The target is an SHS2 domain-containing protein.

Target sequence: MVKGFFRRKVDTVLGVDINEAGIKLVELGRSASGYTVQGYATQALPARAVVDGTLLDLEGIGLALQQALSRLHTSARQAAIAVSGSSVITRVIEMEAGLSDDEMASMILMEADQYIPYPLEEMALDFQVRGPSAADPKRVEVLLAACLKEQVEAREAVLALAGLVPRVVDVEGFALARASSQDFASFTPGRRVDGAQWAVDAQGMGVACGLALRSFAG

Starting binder sequence: MDREDRRQLLQALRALFRLADEWRALRDSGGSGRRRSIFFRSDKKSFRRLFEILARIALRAIARETSDPEEIEAARRFLEDLYDRVLDAD

Structure prediction before any mutation:
Amino acid sequence: MVKGFFRRKVDTVLGVDINEAGIKLVELGRSASGYTVQGYATQALPARAVVDGTLLDLEGIGLALQQALSRLHTSARQAAIAVSGSSVITRVIEMEAGLSDDEMASMILMEADQYIPYPLEEMALDFQVRGPSAADPKRVEVLLAACLKEQVEAREAVLALAGLVPRVVDVEGFALARASSQDFASFTPGRRVDGAQWAVDAQGMGVACGLALRSFAG
Amino acid sequence: MDREDRRQLLQALRALFRLADEWRALRDSGGSGRRRSIFFRSDKKSFRRLFEILARIALRAIARETSDPEEIEAARRFLEDLYDRVLDAD
């Protein structure tokens, strides 16, 4: 039996954006014309709780996240969160077409010194095939992302403190790009959301929205 | 213990028990351990690390309430016993 994490009807994944400006949460629903903002919340953090993508105050961030979550009035408990900061490495590389994921992973690991200037045992690494290379159609473009394992672990801990399950760890830039690729009208406030206030706040919600879009990955 | 310290302690303890329940459910179902990352897995090692982080947070909250080394050591033993019963069981 396929477990629920591969099911088409998974629980809503909350977009959880934690950065130096604070915490932003977004819950999205699907609509005929795009996405409905079912709820959102913002929560300030003390100065230096987050510095260059590093979560320095796990307890304080966890409490703040729990407070923000309580204002959403949601039963959703799965979350997408992003790593960020200067230590996050992203690049597009080219590889032979037709490789399996295991083959790609092995080749990337063998040549990781070319891409990753840190000891590999300290790094979390992931990749995604983007499509055929424009320069050579016999090759594919592969998007590579890496960060310190401790950045992932810290995010898992603050989510756990707030009673959330980390379903997705994404990269801040990817989440923002994902939200930006949507039509402006795609994120409409739902019945429980103050539409006028959303119009003011929406400019800063790109990363959180991009993370919440992972609910609809298909 | 003041109200803020109690809240932080309860938050960390609830997270630890929830983590323990998630691990038991994953183990009992034959769990995939499959995140979408070759280095980013839901396995026993990952649960151990997360447990250690949360346990450290809980112990810090207790240490703010008491300087009695016996009370701190009793709390440590409780968390280690919880670890052993849940994460190292079978």
């Amino acid at each position: 039996m396929v477990k629920g994490f591969f099911r088409r009807k998974v629980d809503t994944v909350l977009g959880v954006d934690i950065n130096e400006a604070g915490i932003k949460l977004v819950e999205l629903g699907r609509s005929a014309s795009g996405y409905t903002v079912q709820g959102y919340a913002t929560q300030a953090l003390p100065a230096r709780a987050v510095v260059d993508g590093t979560l320095l105050d796990l307890e304080g961030i966890g409490l703040a996240l729990q407070q923000a979550l309580s204002r959403l009035h949601t039963s959703a408990r799965q979350a997408a969160i992003a790593v960020s900061g200067s230590s996050v490495i992203t690049r597009v590389i080219e590889m032979e077409a037709g490789l399996s994921d295991d083959e790609m992973a092995s080749m990337i690991l063998m040549e990781a010194d070319q891409y990753i200037p840190y000891p590999l045992e300290e790094m979390a690494l992931d990749f995604q095939v983007r499509g055929p290379s424009a320069a050579d159609p016999k090759r594919v473009e592969v998007l590579l992302a890496a960060c310190l394992k401790e950045q992932v672990e810290a995010r898992e801990a603050v989510l756990a403190l707030a009673g959330l399950v980390p379903r997705v760890v994404d990269v801040e830039g990817f989440a923002l790009a994902r939200a930006s690729s949507q039509d402006f009208a795609s994120f409409t406030p739902g019945r429980r959301v103050d539409g006028a206030q959303w119009a003011v706040d929406a400019q800063g919600m790109g990363v959180a929205c991009g993370l919440a879009l992972r609910s609809f990955a298909g | 213990m003041d109200r803020e310290d109690r809240r932080q302690l309860l938050q960390a303890l609830r997270a630890l028990f929830r983590l323990a329940d998630e691990w038991r459910a994953l183990r009992d179902s034959g769990g995939s351990g499959r995140r979408r990352s070759i280095f980013f897995r839901s396995d026993k090692k990952s649960f151990r690390r997360l447990f250690e982080i949360l346990a450290r947070i809980a112990l810090r909250a207790i240490a703010r309430e008491t300087s009695d080394p016996e009370e701190i050591e009793a709390a440590r033993r409780f968390l280690e016993d919880l670890y052993d019963r849940v994460l190292d069981a079978d």

All structures and binding outcomes described here are computational predictions, and none was measured experimentally.

The first trial, R34->F + R35->K + R60->Q, scored below the starting design, which remained the current lead. The binder's loop residues R34 and R35 had made no lasting contact, whereas R60, in its second helix, had formed a salt bridge with target E59. Losing that charge may have mattered, but the variant could not be placed reliably on the target.

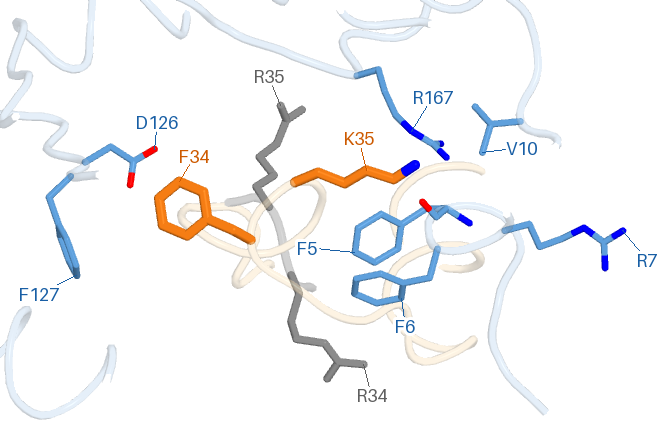
R34->F and R35->K laid onto the earlier pose near target D126, F127 and R167, with old side chains in gray, new ones in orange and target residues in blue. Each close-up shows one of several predicted models, with close polar atoms joined by dashes; the discussion ignores those that don't recur across predictions.

Q11->M + R35->F + F39->L also ranked worse than the current lead. Q11, in the binder's first helix, had hydrogen-bonded to the backbone of target G62 and L161, and F39, in its loop, had rested against target L109 and L125. The mutations removed a polar amide and an aromatic ring, but with the pose uncertain, neither loss could be singled out.

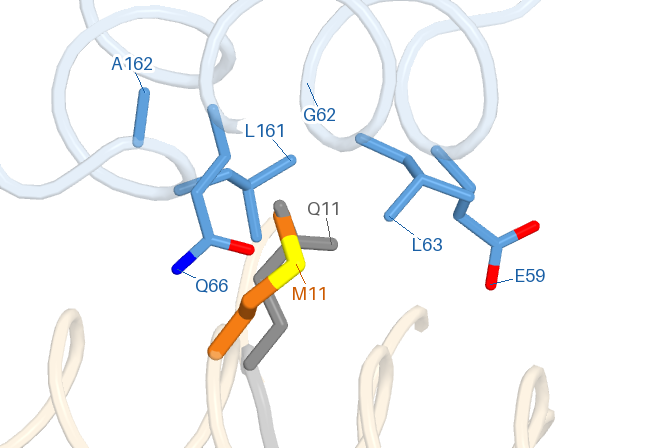
Q11->M beside target G62, L63, Q66 and L161.

Predicted affinity was far lower for S32->E + I38->S + L50->F + L54->D. Binder I38 had touched target L109, while L50 and L54 had covered a target helix at E156, A157 and L161. No dependable pose emerged. Burying an aspartate against alanine and leucine would be costly, making L54->D a plausible contributor.

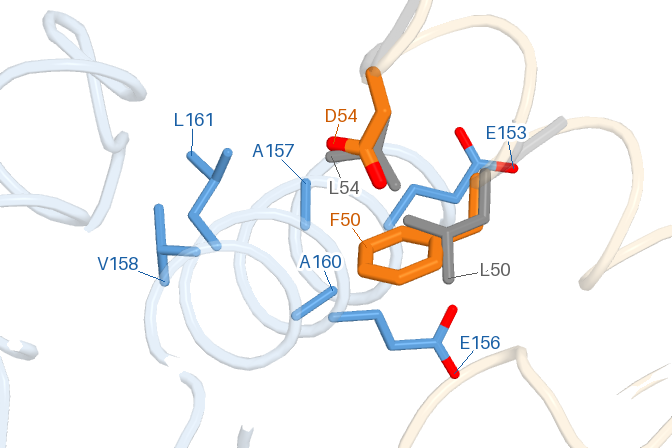
L50->F and L54->D laid onto the earlier pose, facing target E156, A157 and L161.

E4->D + F39->Y scored level with the current lead and was not kept. In a shifted pose, binder D4 lay against target L63, which E4 had only grazed. Binder Y39 met target A124, L125 and V152 and formed a backbone hydrogen bond with L125. Another aromatic residue thus seemed acceptable here, although the new contacts brought no net gain.

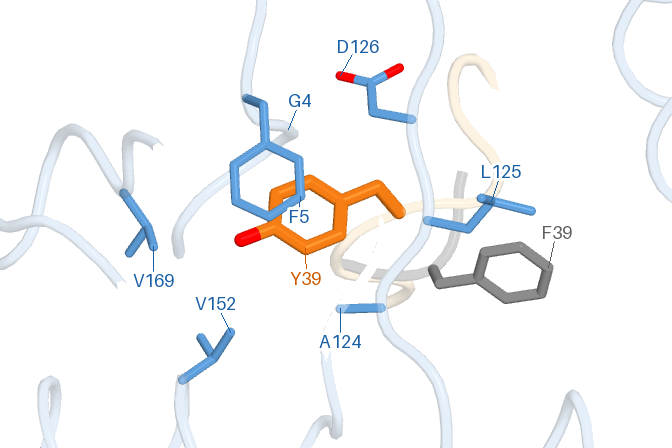
F39->Y among target A124, L125, D126 and V152.

Q11->F + A15->R + R36->Y + I53->K was far inferior by the score and had no well-defined pose. Binder A15 had sat against target A160, and I53 against target E153, while R36 had only brushed target D126. The bulkier residues at binder positions 11 and 15 may have crowded the helical interface.

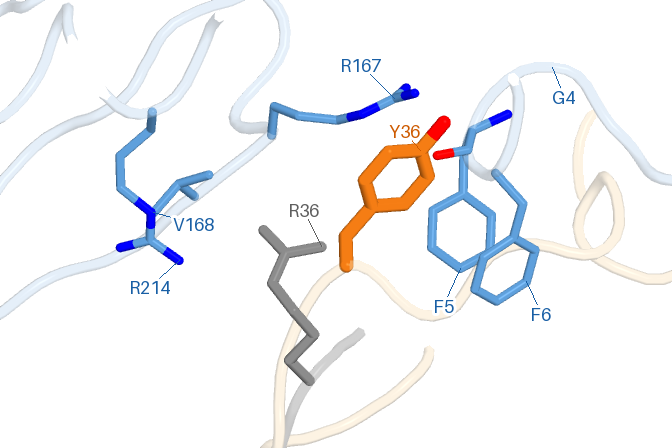
R36->Y laid onto the earlier pose near target R167, V168 and R214.

The variant I38->L + R49->M + I57->P was predicted to bind much more weakly. Methionine could not retain the salt bridge from binder R49 to target E153. Proline, replacing the isoleucine that had touched target L58 and E59, would be expected to distort the binder's second helix. Either could account for the result, though the complex was too uncertain to tell.

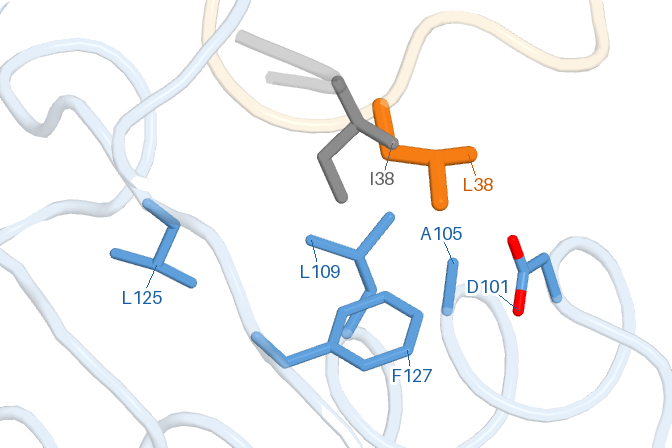
I38->L near target A105, L109 and L125.

E22->L + L50->A ranked far worse than the current lead, again without a reliable placement. Binder E22 had been peripheral, just reaching target V165, whereas L50 had lain over target E156 and A157. Alanine may have been too short to cover that surface, although it was not tested alone.

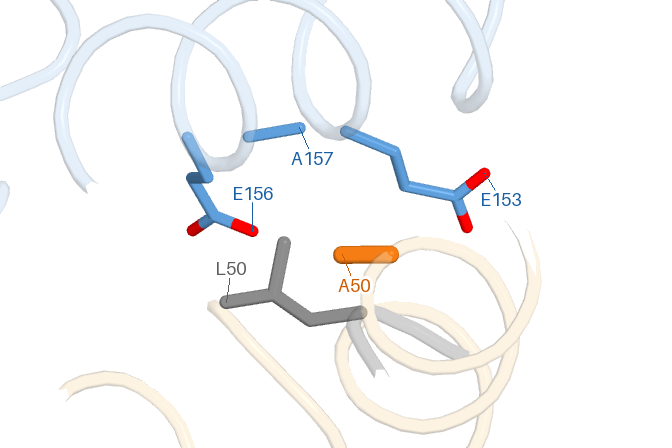
L50->A opposite target E153, E156 and A157.

With Q8->D + F39->Y + I57->T, predicted affinity was much lower and the binding mode unresolved. Since Y39 had been tolerated earlier, the other mutations were likelier causes. Binder D8 would bring a negative charge near target E59, and T57 would offer less nonpolar surface to target L58 and E59.

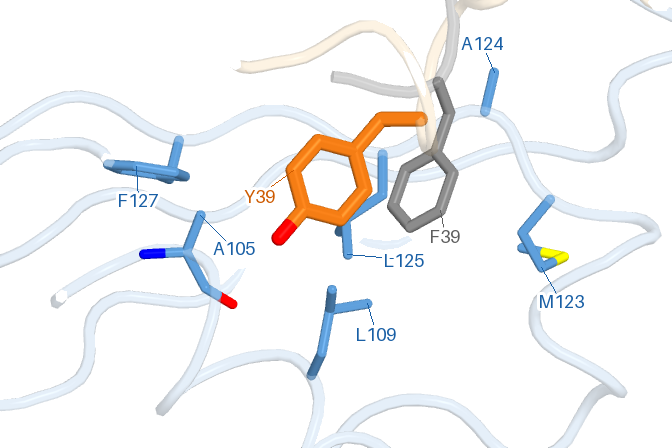
F39->Y near target L109, A124 and L125.

R35->M + L50->M scored below the current lead, which was therefore still the starting design. Binder R35 had lacked a stable partner, and methionine preserved the hydrophobic character of L50 beside target E156 and A157. The old contacts did not explain the decline, and no trustworthy new pose was obtained.

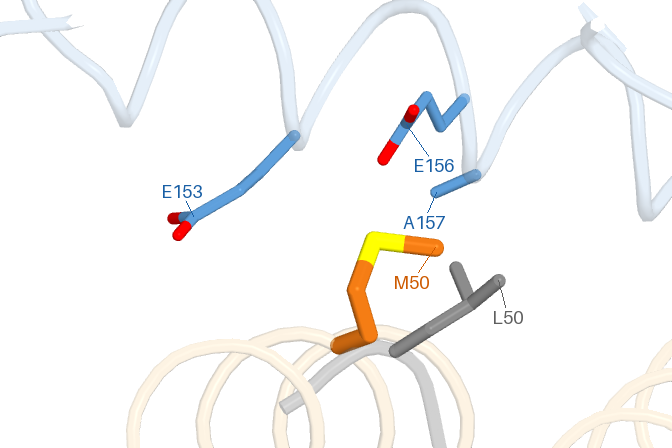
L50->M beside target E153, E156 and A157.

R7->K + S42->R ranked better and became the current lead. Binder K7 only grazed target L63, as R7 had, and R42 made marginal contact with target E156 and P166. The pose shifted, however: binder I38 left target L109 for D126, F39 left target L125 and gained V83, and S37 reached target V168. The benefit may have come from this reseating of the loop along the target's strands.

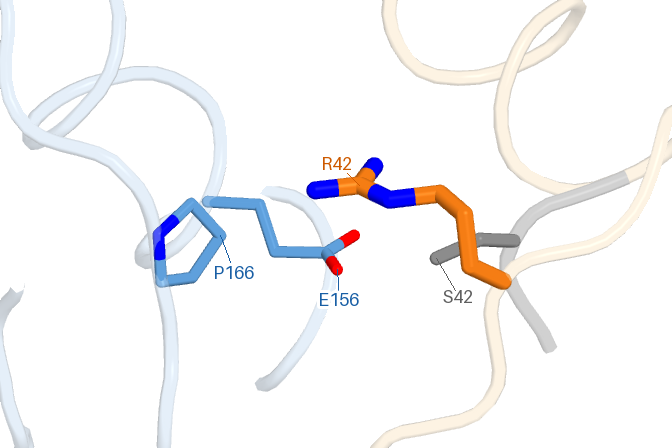
S42->R near target E156 and P166.

K45->Q + I53->Y was predicted to bind far more weakly than the new lead. Glutamine removed a possible repulsion between binder K45 and target K149, which should in itself have been harmless. Tyrosine may have been too large for the space binder I53 had filled against target E153, but no credible pose was available to confirm this.

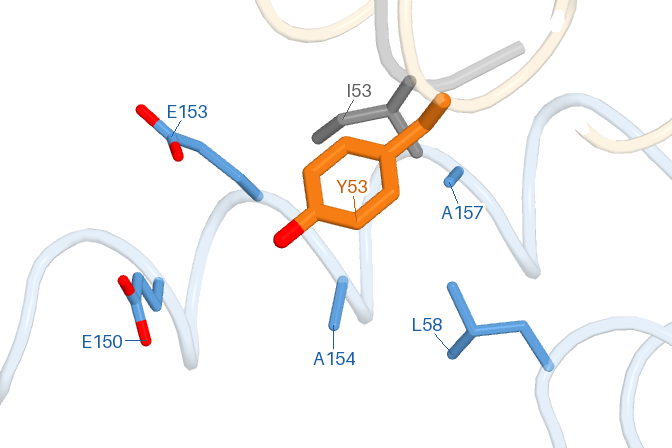
I53->Y beside target E153, A154 and A157.

Q8->L + Q11->M + I38->R scored far above the current lead and replaced it. Binder L8 settled against target E59 and L63, which Q8 had scarcely reached. M11 gave up the glutamine's hydrogen bonds but nestled among target L63, Q66 and L161, and binder K7 gained a hydrogen bond to Q66. In the loop, R38 formed a salt bridge with target D126 and a hydrogen bond to the backbone of target F127. Better nonpolar coverage and charge pairing probably outweighed some lost loop contacts, though no mutation could be credited individually.

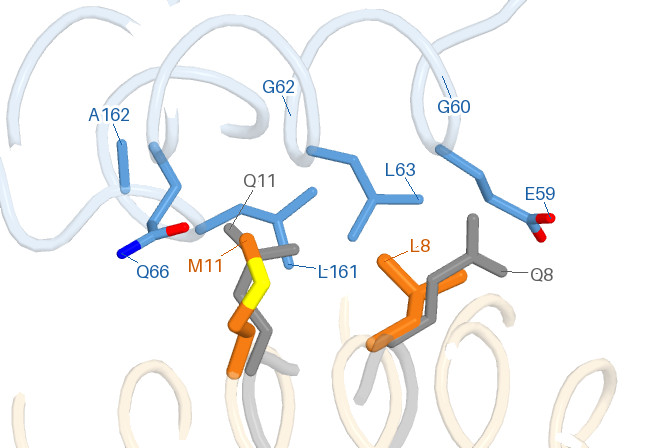
Q8->L and Q11->M against target E59, L63, Q66 and L161.

K7->L + R18->N + R35->Q + S37->D ranked much worse. Binder L7 still touched target L63 but could not hydrogen-bond to Q66, and N18 lost the bond R18 had made to the backbone of target A160. Binder D37 gained a salt bridge with target R167, yet in the shifted pose R38 lost its hold on target D126 and F127. The new ion pair apparently did not compensate.

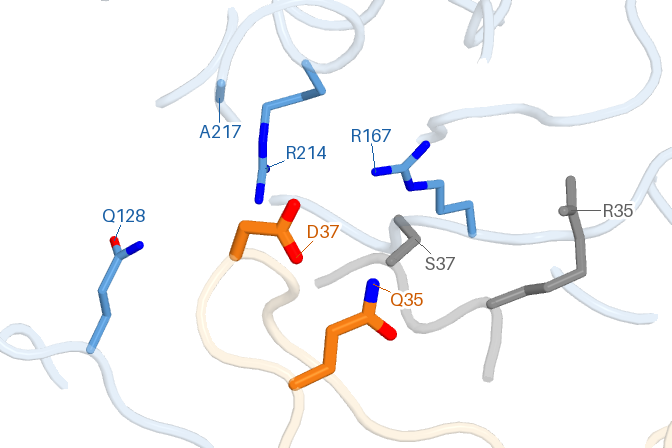
S37->D and R35->Q near target R167 and R214, with the old binder laid onto the new pose.

For A15->H + R38->Y, predicted affinity was far lower, and the binder's position was uncertain. Tyrosine could not reproduce the salt bridge from binder R38 to target D126, while histidine added bulk where binder A15 had fitted against target A160. Both were plausible liabilities.

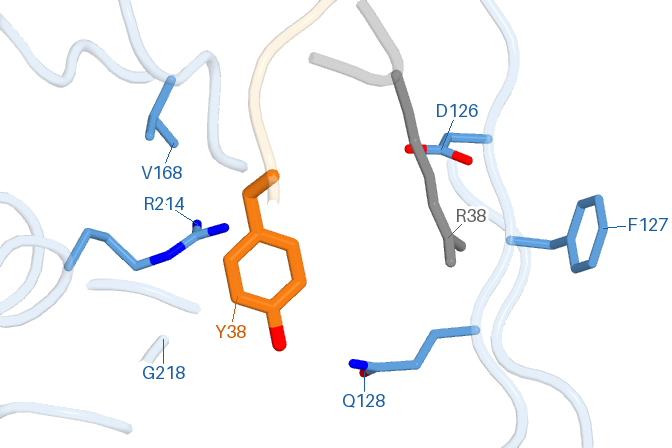
R38->Y laid onto the earlier pose near target D126, F127 and R214.

A15->S + F39->D + R60->K was inferior to the current lead by the score. Binder S15 still met target A160, and K60 kept the salt bridge with target E59. D39, by contrast, lost the phenylalanine's contacts with target A124, D126, A145 and V169, and neighbouring binder F40 withdrew from target E156 and P166. Replacing a hydrophobic anchor with a charge was the likeliest cause.

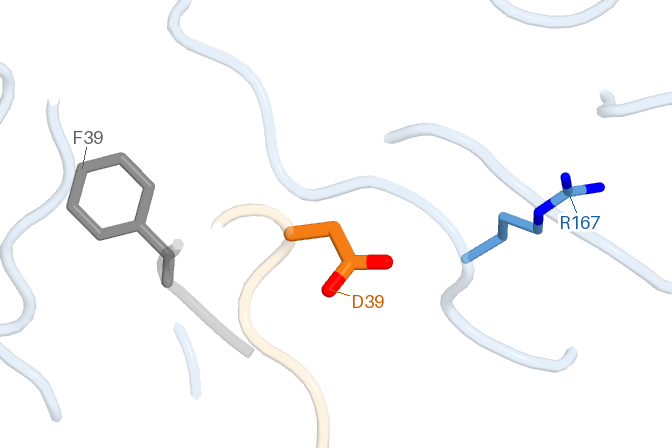
F39->D with target R167, the old binder laid onto the new pose.

L8->F + R49->E + L54->A scored far below the current lead and could not be positioned with certainty. Glutamate at binder position 49 would repel target E153, its former salt-bridge partner. Alanine would leave target A157 and L161 less covered, and phenylalanine might fit poorly where binder L8 had met target E59 and L63.

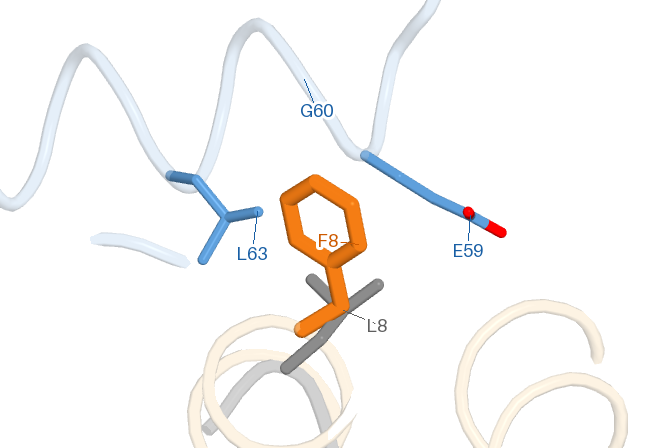
L8->F laid onto the earlier pose beside target E59, G60 and L63.

R35->F + F40->V + R41->K + L50->V was predicted to bind more tightly and became the current lead. Binder F35 rested on target P166, whereas R35 had only skimmed target R167. V40 kept a narrower footprint on target V168 and V169, V50 added target E153 to the leucine's contacts, and K41 remained unengaged. The smaller valines may have allowed closer seating, although binder R38 lost its polar bonds to target D126 and F127. F35 had also appeared in a lower-scoring variant, so its value may depend on context.

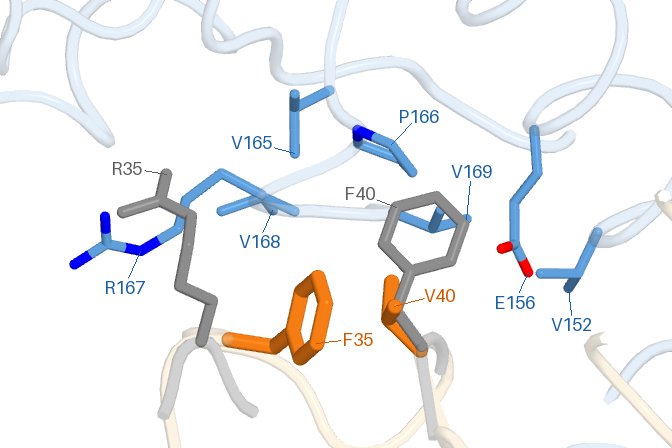
R35->F and F40->V along target P166, R167, V168 and V169.

E4->D + R36->P + E52->R left predicted affinity about the same and was not adopted. Proline removed the like-charge pairing of binder R36 with target R167 and touched target V168, but sacrificed a backbone hydrogen bond to R167. Binder D4 loosened its contact with target L63, and R52 found no partner. Gains and losses may have cancelled.

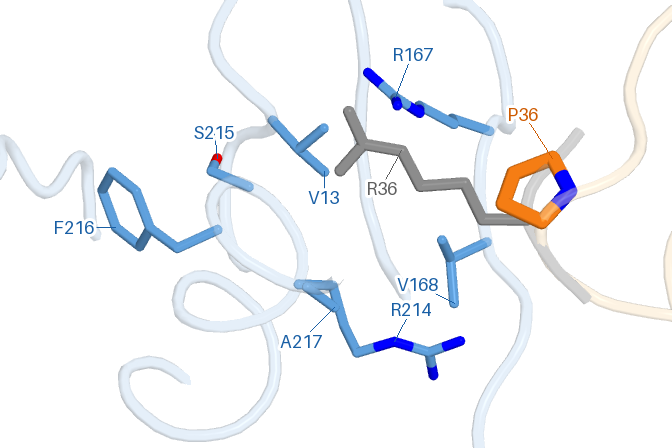
R36->P near target R167, V168 and R214.

The best design was therefore the one produced by R35->F + F40->V + R41->K + L50->V, which also carried R7->K + S42->R and Q8->L + Q11->M + I38->R. It ranked far better than the starting design, and its interface was predicted with confidence.

Final binder sequence: MDREDRKLLLMALRALFRLADEWRALRDSGGSGRFRSRFVKRDKKSFRRVFEILARIALRAIARETSDPEEIEAARRFLEDLYDRVLDAD

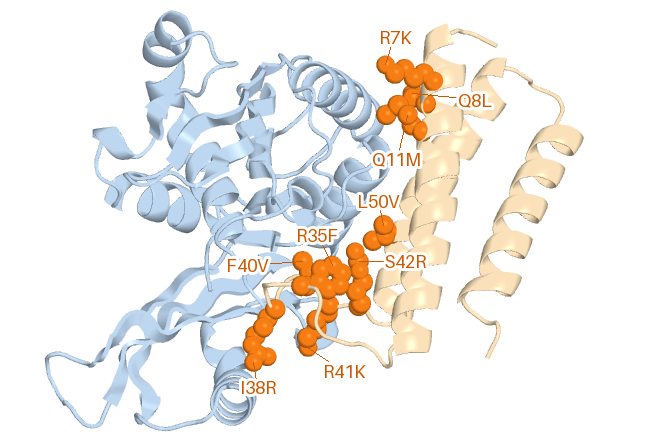
The final complex, with the target in pale blue, the binder in pale orange and side chains that differ from the start as orange spheres.

Against the target's helices, the predictions favored nonpolar side chains of moderate size: binder L8 and M11 around target L63 and L161, and binder V50, I53, L54 and I57 across target E153, A157, L161 and E59. A small residue at binder position 15 suited target A160. Against the target's strands, they favored an aromatic residue at binder position 39, enclosed by target A124, L125, A145, V152, V169 and V171. Binder V40 and F35 lay alongside, and the loop hydrogen-bonded to the backbone of target R167 and V169.

Positive charges suited the acidic rim. In the final model, binder R38 paired with target D101, R42 with target E156, R49 with target E153, and R60 and R64 with target E59, while K7 hydrogen-bonded to target Q66. Because the mutations were tested in groups, the cautions remain inferences. The predictions disfavored acidic residues at binder positions 8, 39, 49 and 54, large side chains at 15 and 53, alanine at 50 or 54, and proline within the second helix.